The target is a DUF4845 domain-containing protein.

Target sequence: MDGIPATRGERGGGRLGSLLLLALFAAGGYTGWAMLQPWLRFWHFRADAEATVRLAQVLGRDTLHQRLLKAAEEAGVLLDHPEEAIHLVYGNGHARVEASWSDAAEFPFGYEYWFDFHFDVEG

Starting binder sequence: LFFFFFFFSFMKKLKEEQDKQYDKLIEELKEFKKKLAEEGGGDDEEEEEEIFEEILEKFDNLQKESKAKQLLAMLFFFFFFFFFLPNNL

Modelled complex:
């Protein structure tokens, strides 16, 4: 009979550890992505607002206001009271937009954390 | 350490180029609107409005392109950062 092949399986231990590390990276990545989402919505809306106030030199107040509302909708920002959330000051070919709202990061297991966002842009 | 400097430098350059292009389009719109007001005419008014709206569409397209470029850059740096994290140990 052949001698006992003493090559013990390193298999079970090493691969289980690697899977655990991979799972931890995936969970961390998912959590980071969840916290990133409200920030991306803020960044999108702020970027659109910055571009829109530059148009204050060629567009009227009502058109600027409608463009700001559309920008918020496209960015996915939920405004309960748009008139209170967006403050537009228009005069002499300048516009100043101040916006404040709350957004939530959705964590695993149904947890939510609410952030307050604010920006002030002038054109 | 070099990664953070390159990222900030690249993003700053991107914004500066975008601002330059925005300023050019806004100046064109201002000059065109000024010409419209000065002429006050019933001269090809329909054609002039078409040109004004065309320039506004260019501005909107530039804004969409700018957002896409910035988003792509952020995603690239997130993937790059995650690939280099295991290498640290």
């Amino acid at each position: 009979m052949d001698g006992i092949p003493a090559t013990r399986g390193e298999r079970g231990g090493g691969r289980l550890g690697s899977l655990l590390l991979l799972a931890l990276f995936a969970a961390g990545g998912y959590t980071g992505w969840a916290m990133l989402q409200p920030w991306l919505r803020f960044w999108h809306f702020r970027a659109d607002a910055e571009a829109t106030v530059r148009l204050a030199q060629v567009l009227g107040r009502d058109t600027l206001h409608q463009r700001l509302l559309k920008a918020a909708e496209e960015a996915g920002v939920l405004l309960d009271h748009p008139e209170e959330a967006i403050h537009l000051v228009y005069g002499n070919g300048h516009a100043r937009v101040e916006a404040s709202w709350s957004d939530a990061a959705e964590f695993p297991f149904g947890y939510e954390y609410w952030f307050d966002f604010h920006f002030d842009v002038e054109g | 350490l070099f990664f953070f400097f390159f990222f900030f430098s690249f993003m700053k350059k991107l914004k500066e180029e975008q601002d330059k292009q925005y300023d050019k389009l806004i100046e064109e719109l201002k000059e065109f609107k000024k010409k419209l007001a000065e002429e006050g005419g019933g001269d090809d008014e329909e054609e002039e409005e078409e040109i004004f709206e065309e320039i506004l569409e260019k501005f909107d397209n530039l804004q969409k392109e700018s957002k896409a470029k910035q988003l792509l850059a952020m995603l690239f740096f997130f993937f790059f950062f995650f690939f280099f994290l295991p290498n640290n140990l």

All structures and outcomes here are computed rather than measured, so read every effect on binding as a prediction.

Problem: What do L29T and K30V, in helix 1, do to the starting binder?

Solution: The candidate is less likely to bind, by the model, and the starting design remains the parent. Binder L29 and K30 both rest against target V58, and K30 also hydrogen-bonds to target Q57. Shorter side chains may lack that reach, though the candidate cannot be placed reliably enough to tell.

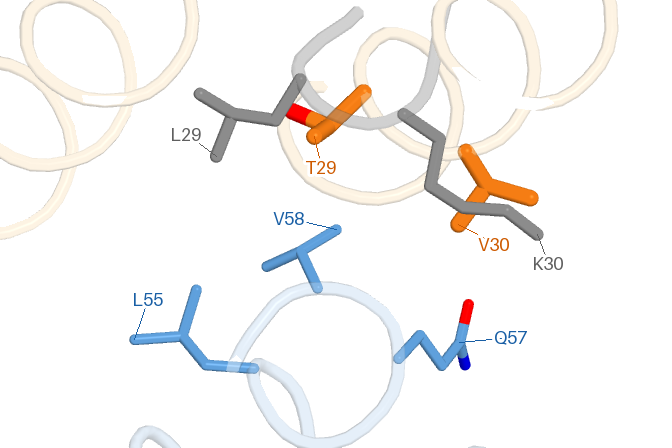
L29T and K30V beside target L55, Q57 and V58, with old side chains gray, new ones orange and target residues blue. These views use one predicted model apiece and draw its polar contacts as dashes; the text counts only contacts that most of the models share.

Problem: How do F59V and L71V, in helix 2, fare?

Solution: Predicted binding becomes less likely, so both are dropped. Binder F59 lies against target A51 and L55, while L71 only grazes target L40 and W43. The new pose is uncertain, but replacing the ring with valine plausibly leaves a gap.

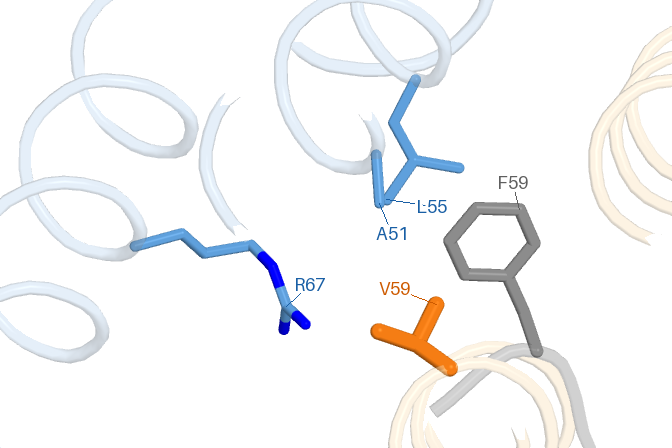
F59V near target A51, L55 and R67.

Problem: What follows from L29N with K30F?

Solution: The model finds binding less likely, and the parent stays. Asparagine puts a polar group where leucine meets nonpolar target V58, and phenylalanine cannot supply lysine's hydrogen bond to target Q57. Either could matter, but there is no dependable pose to check.

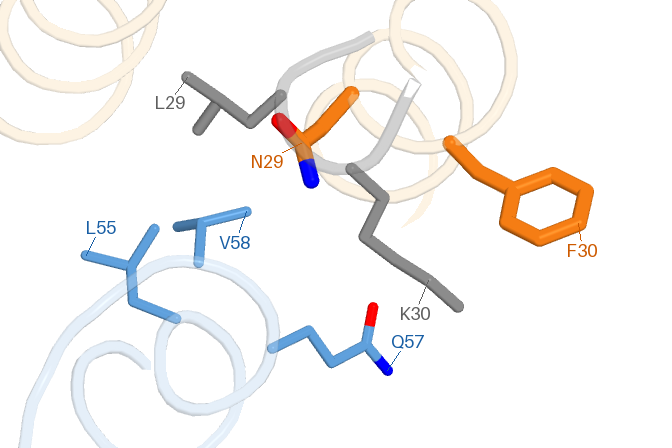
L29N and K30F with target L55, Q57 and V58.

Problem: What happens when I26L, F52N and M74Y come together?

Solution: This candidate is less likely to bind in the model and is set aside. In the parent, I26 contacts target R54, F52 brushes target V58, and M74 leans on target W43. With scattered edits and an unresolved pose, the cause remains open.

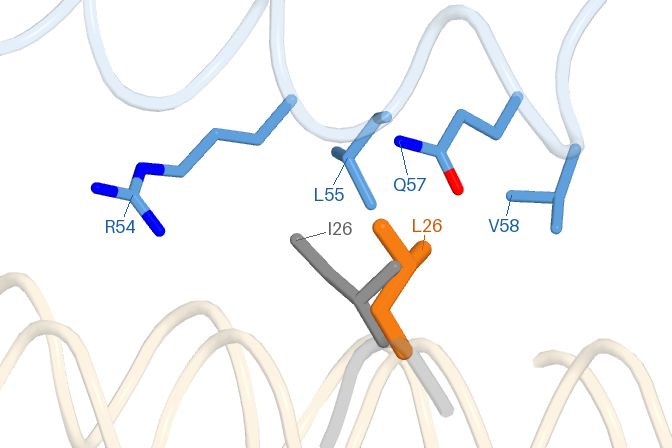
I26L among target R54, L55, Q57 and V58.

Problem: How does the binder respond to E49K and F59Y in helix 2?

Solution: It is far more likely to bind, by the model, and becomes the parent. Binder Y59 keeps the ring's contacts with target A51 and L55 and adds a hydrogen bond to the A51 backbone. Position 49 has no stable target contact either way, so the new hydroxyl is the likelier cause, although it is not tested alone. Elsewhere, binder L71 settles against target W43, and binder K15 gains a salt bridge to target E50 while nearing the like-charged R54.

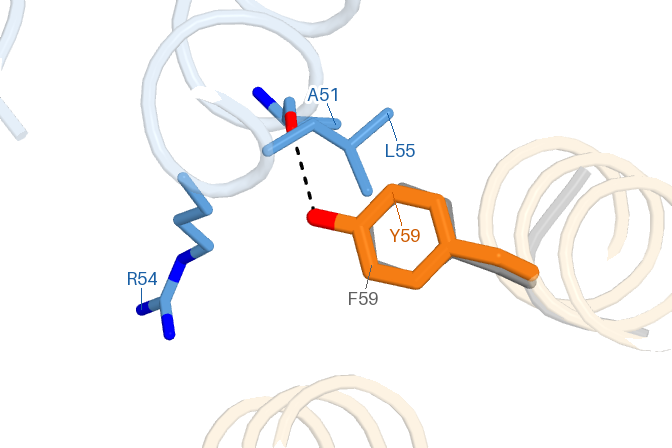
F59Y beside target A51, R54 and L55.

Problem: What do K30F and Y59V do to this parent?

Solution: They make binding less likely in the model and are not kept. Binder F30 still meets target Q57 and V58 but lacks the hydrogen bond. V59 loses the bond to target A51 and scarcely reaches L55. Binder Y22 now bonds to that backbone and I26 meets target L55, apparently without making up the loss.

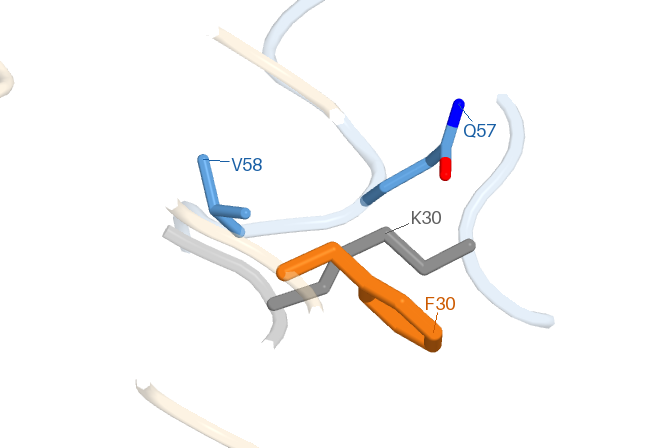
K30F next to target Q57 and V58.

Problem: What is the effect of I26V, Q63N and L72K?

Solution: By the model, binding is more likely, and all three edits carry forward. Binder V26 retains contact with target R54 and Q57. The shorter N63 keeps the hydrogen bond to target D48 and the contact with A51, giving up a bond to the A47 backbone. K72 replaces a leucine that has no lasting target contact. These contacts do not explain the gain.

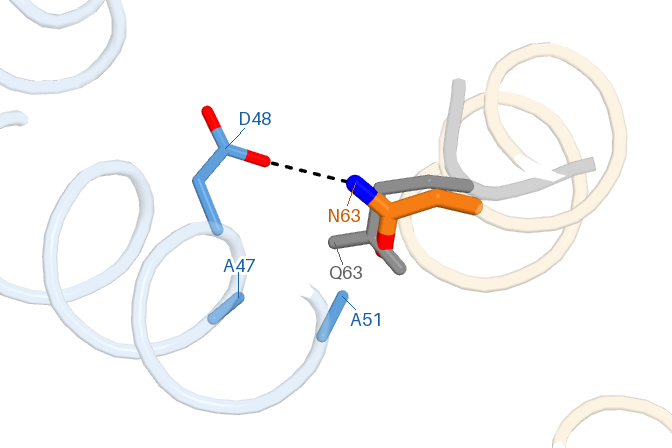
Q63N with target A47, D48 and A51.

Problem: How does a candidate with Y59I and K67Y compare?

Solution: It is far less likely to bind, by the model, so the parent stands. Isoleucine cannot make Y59's hydrogen bond to target A51. Binder K67 runs along target W43 and A47 and forms a salt bridge with D48, which neutral tyrosine cannot replace. Both losses may contribute, though no trustworthy pose emerges.

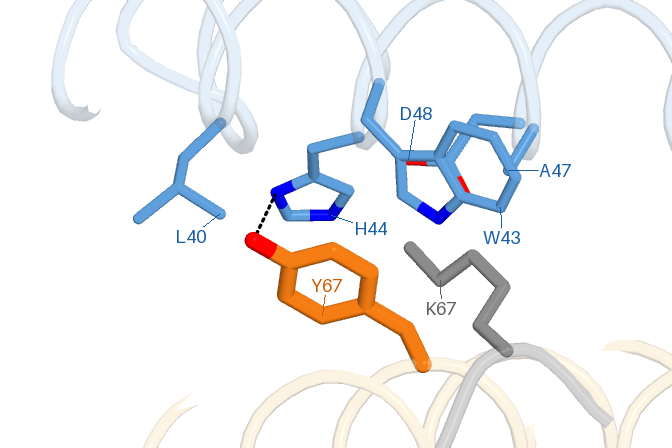
K67Y among target L40, W43, H44, A47 and D48.

Problem: What comes of K15P and L71R?

Solution: Modelled binding is far less likely, and neither edit stays. Binder P15 loses the salt bridge to target E50, and proline may also distort helix 1. R71, like the leucine before it, only skims target L40 and W43, but brings charge to that nonpolar patch. New contacts, including a hydrogen bond from binder K67 to target H44, do not rescue the candidate.

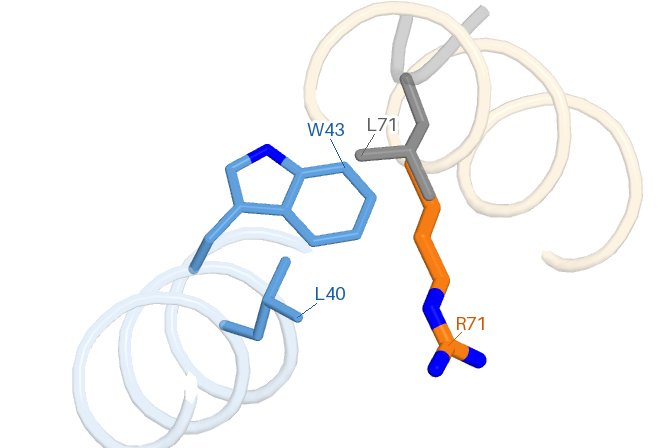
L71R near target L40 and W43.

Problem: What if N63Q restores the glutamine, alongside M74T?

Solution: The model rates this candidate less likely to bind, leaving the parent in place. Binder Q63 still hydrogen-bonds to target D48, whereas T74 loses methionine's contacts with target W39 and W43. Threonine is probably too short to reach those rings, though the glutamine may share responsibility.

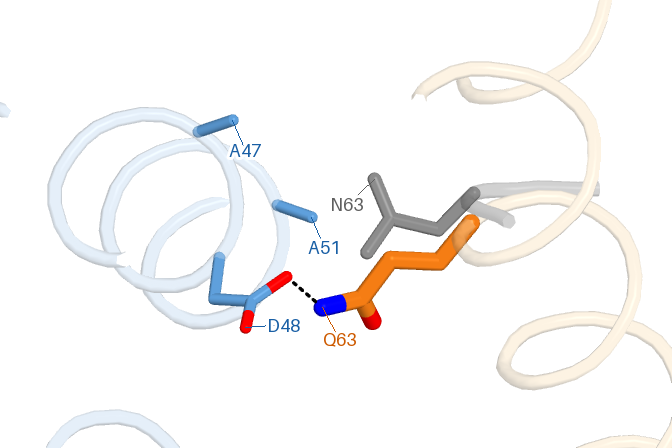
N63Q beside target A47, D48 and A51.

Problem: How do F52Q and K67R affect the design?

Solution: Binding is predicted to be less likely, and both are discarded. Binder Q52 loses phenylalanine's light contact with target V58 and L59. The new arginine preserves the salt bridge to target D48, but binder N63 no longer rests on target A51. Either the missing ring or the bulkier cation could be the cause.

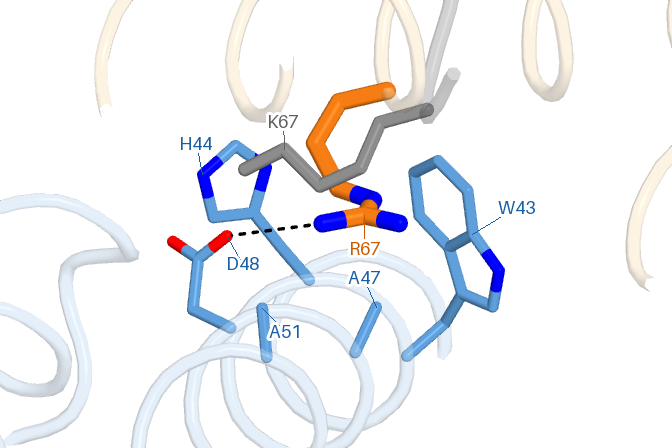
K67R with target W43, H44, A47, D48 and A51.

Problem: What do F5H and F8K, early in helix 1, change?

Solution: The candidate is more likely to bind, by the model, and takes over as parent. Neither position holds a target contact before or after, although binder K67 gains a hydrogen bond to target H44. Making this phenylalanine-rich stretch more polar may help indirectly.

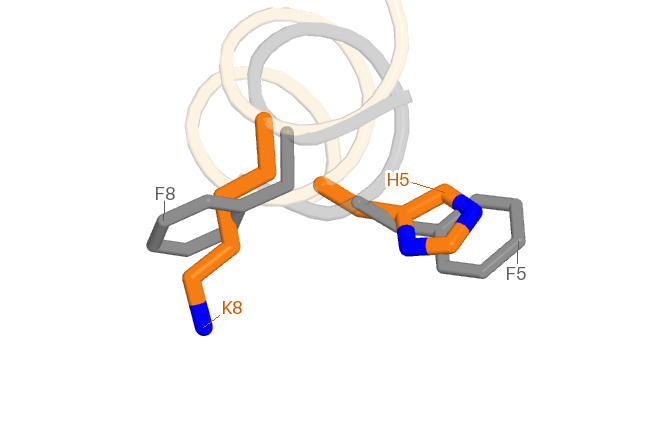
F5H and F8K, with no target residue near enough to draw.

Problem: What about F2H, in the binder's opening loop, with F84H, late in helix 2?

Solution: Together they make binding more likely in the model, and both are kept. Neither site engages the target steadily with either side chain, so contacts offer no explanation. Shedding hydrophobic surface outside the interface is one possibility.

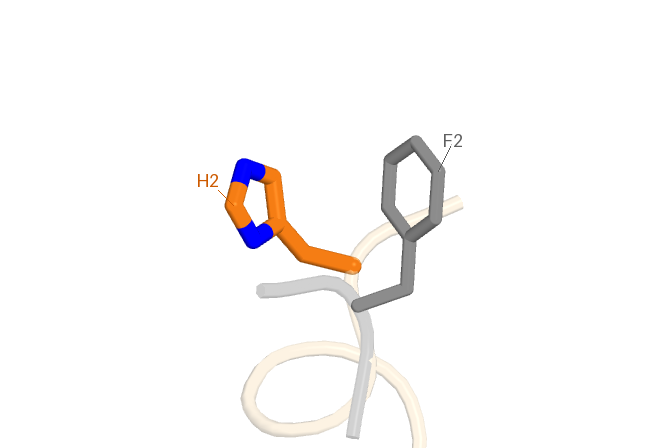
F2H, with no target residue within drawing range.

Problem: How does the parent take L56V and D60M in helix 2?

Solution: The result is far less likely to bind, by the model, and is dropped. Binder L56 sits against target L55, which the shorter valine hardly reaches. Binder D60 forms a salt bridge with target R67, which neutral methionine merely brushes. Weakening neighbouring nonpolar and charged contacts plausibly explains the fall, but their shares cannot be separated.

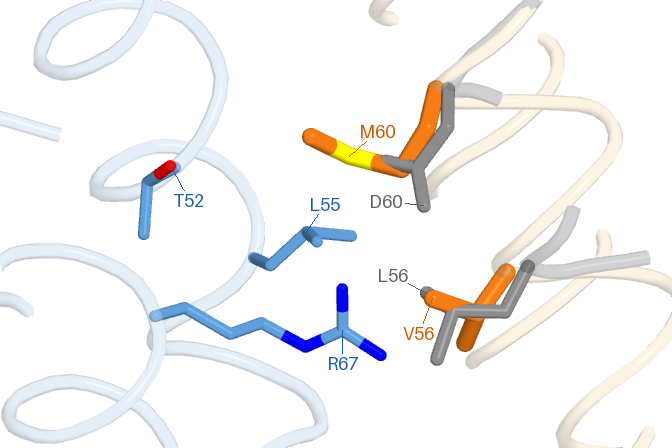
L56V and D60M near target T52, L55 and R67.

Problem: Where do D44E, in the loop between the helices, and Q70M lead?

Solution: Predicted binding is about as likely as before, so the parent is retained. Binder position 44 has no regular target partner with either acid. M70 lies against target W43 as glutamine does, suggesting that this contact does not need an amide.

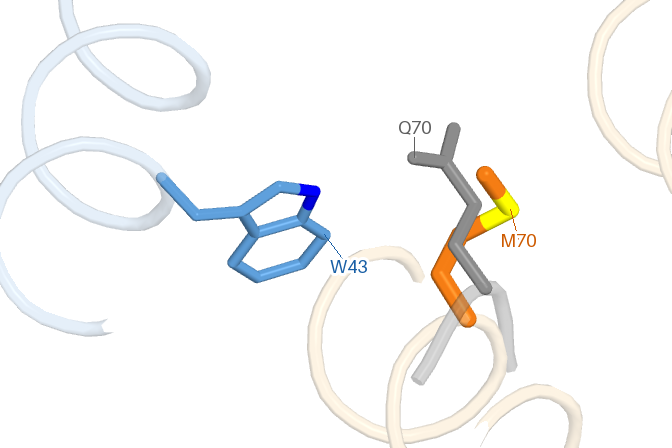
Q70M beside target W43.

Problem: What results from S9T and Y22M in helix 1?

Solution: The model sees little change in the likelihood of binding, and the parent continues. Binder position 9 makes no persistent target contact. At 22, tyrosine's contact with target R54 gives way to methionine's with target A51, perhaps an even trade.

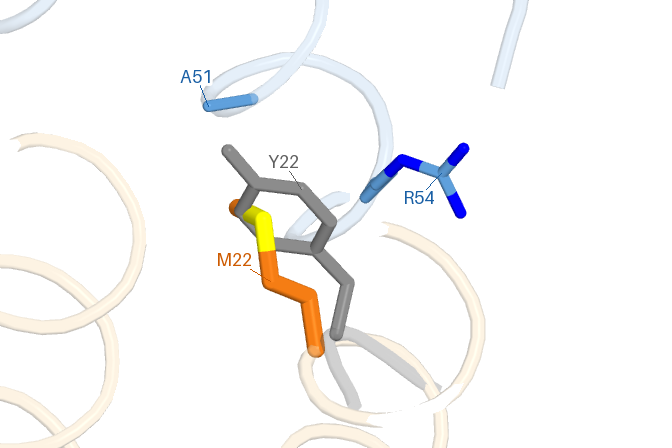
Y22M with target A51 and R54.

Problem: How do K33M and K67F fare?

Solution: By the model, they leave the binder far less likely to bind, and neither is adopted. Binder K33 hydrogen-bonds to the backbone of target V58, while K67 bonds to target H44 and pairs with D48. Nonpolar side chains cannot make these links, a likely reason for the decline, although the candidate's pose is uncertain.

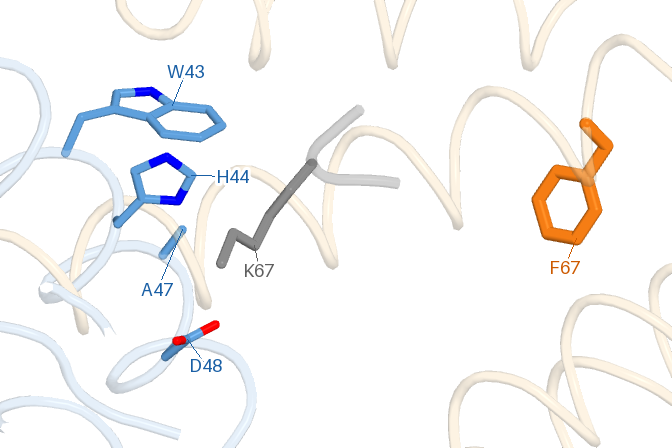
K67F laid onto the parent's pose, with target W43, H44, A47 and D48.

The best design carries F2H, F5H, F8K, I26V, E49K, F59Y, Q63N, L72K and F84H. By the model, it is far more likely to bind than the start, and its interface is confidently predicted.

Final binder sequence: LHFFHFFKSFMKKLKEEQDKQYDKLVEELKEFKKKLAEEGGGDDEEEEKEIFEEILEKYDNLNKESKAKQLKAMLFFFFFFFFHLPNNL

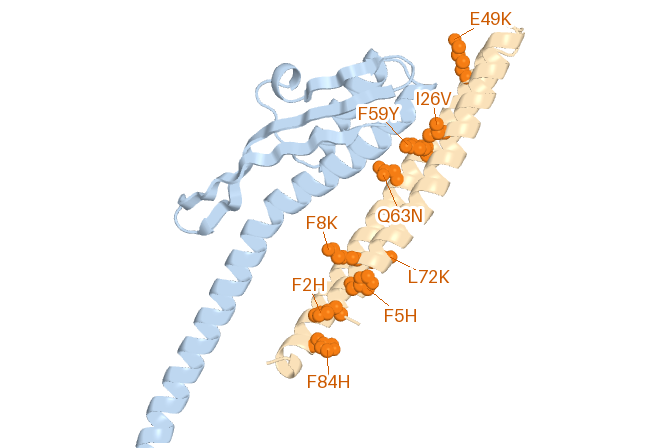
The final complex, with the target pale blue, the binder pale orange and side chains that differ from the start as orange spheres.

On binder helix 2, the predictions favor tyrosine at 59, covering target A51 and L55 while bonding to the A51 backbone. Around it, they favor leucine at 56 against target L55, an acid at 60 for target R67, and asparagine at 63 and lysine at 67 for target D48. Binder Q70, L71 and M74 cover target W43, and methionine also seems tolerated at 70.

On helix 1, the favored design pairs K15 with target E50, and D19 and D23 with target R54, which binder Y22 and V26 also contact. Binder L29, K30 and K33 supply nonpolar contact and hydrogen bonds around target Q57 and V58, while F52 from helix 2 meets target L59. Away from the interface, polar residues are favored over surplus phenylalanines.

The predictions disfavor valine or isoleucine at binder position 59, replacing the lysine at 67, nonpolar residues at 30, 33 or 60, short polar ones at 29 or 74, amides at 52, and proline at 15. Each of these preferences is an inference from edits made in combination.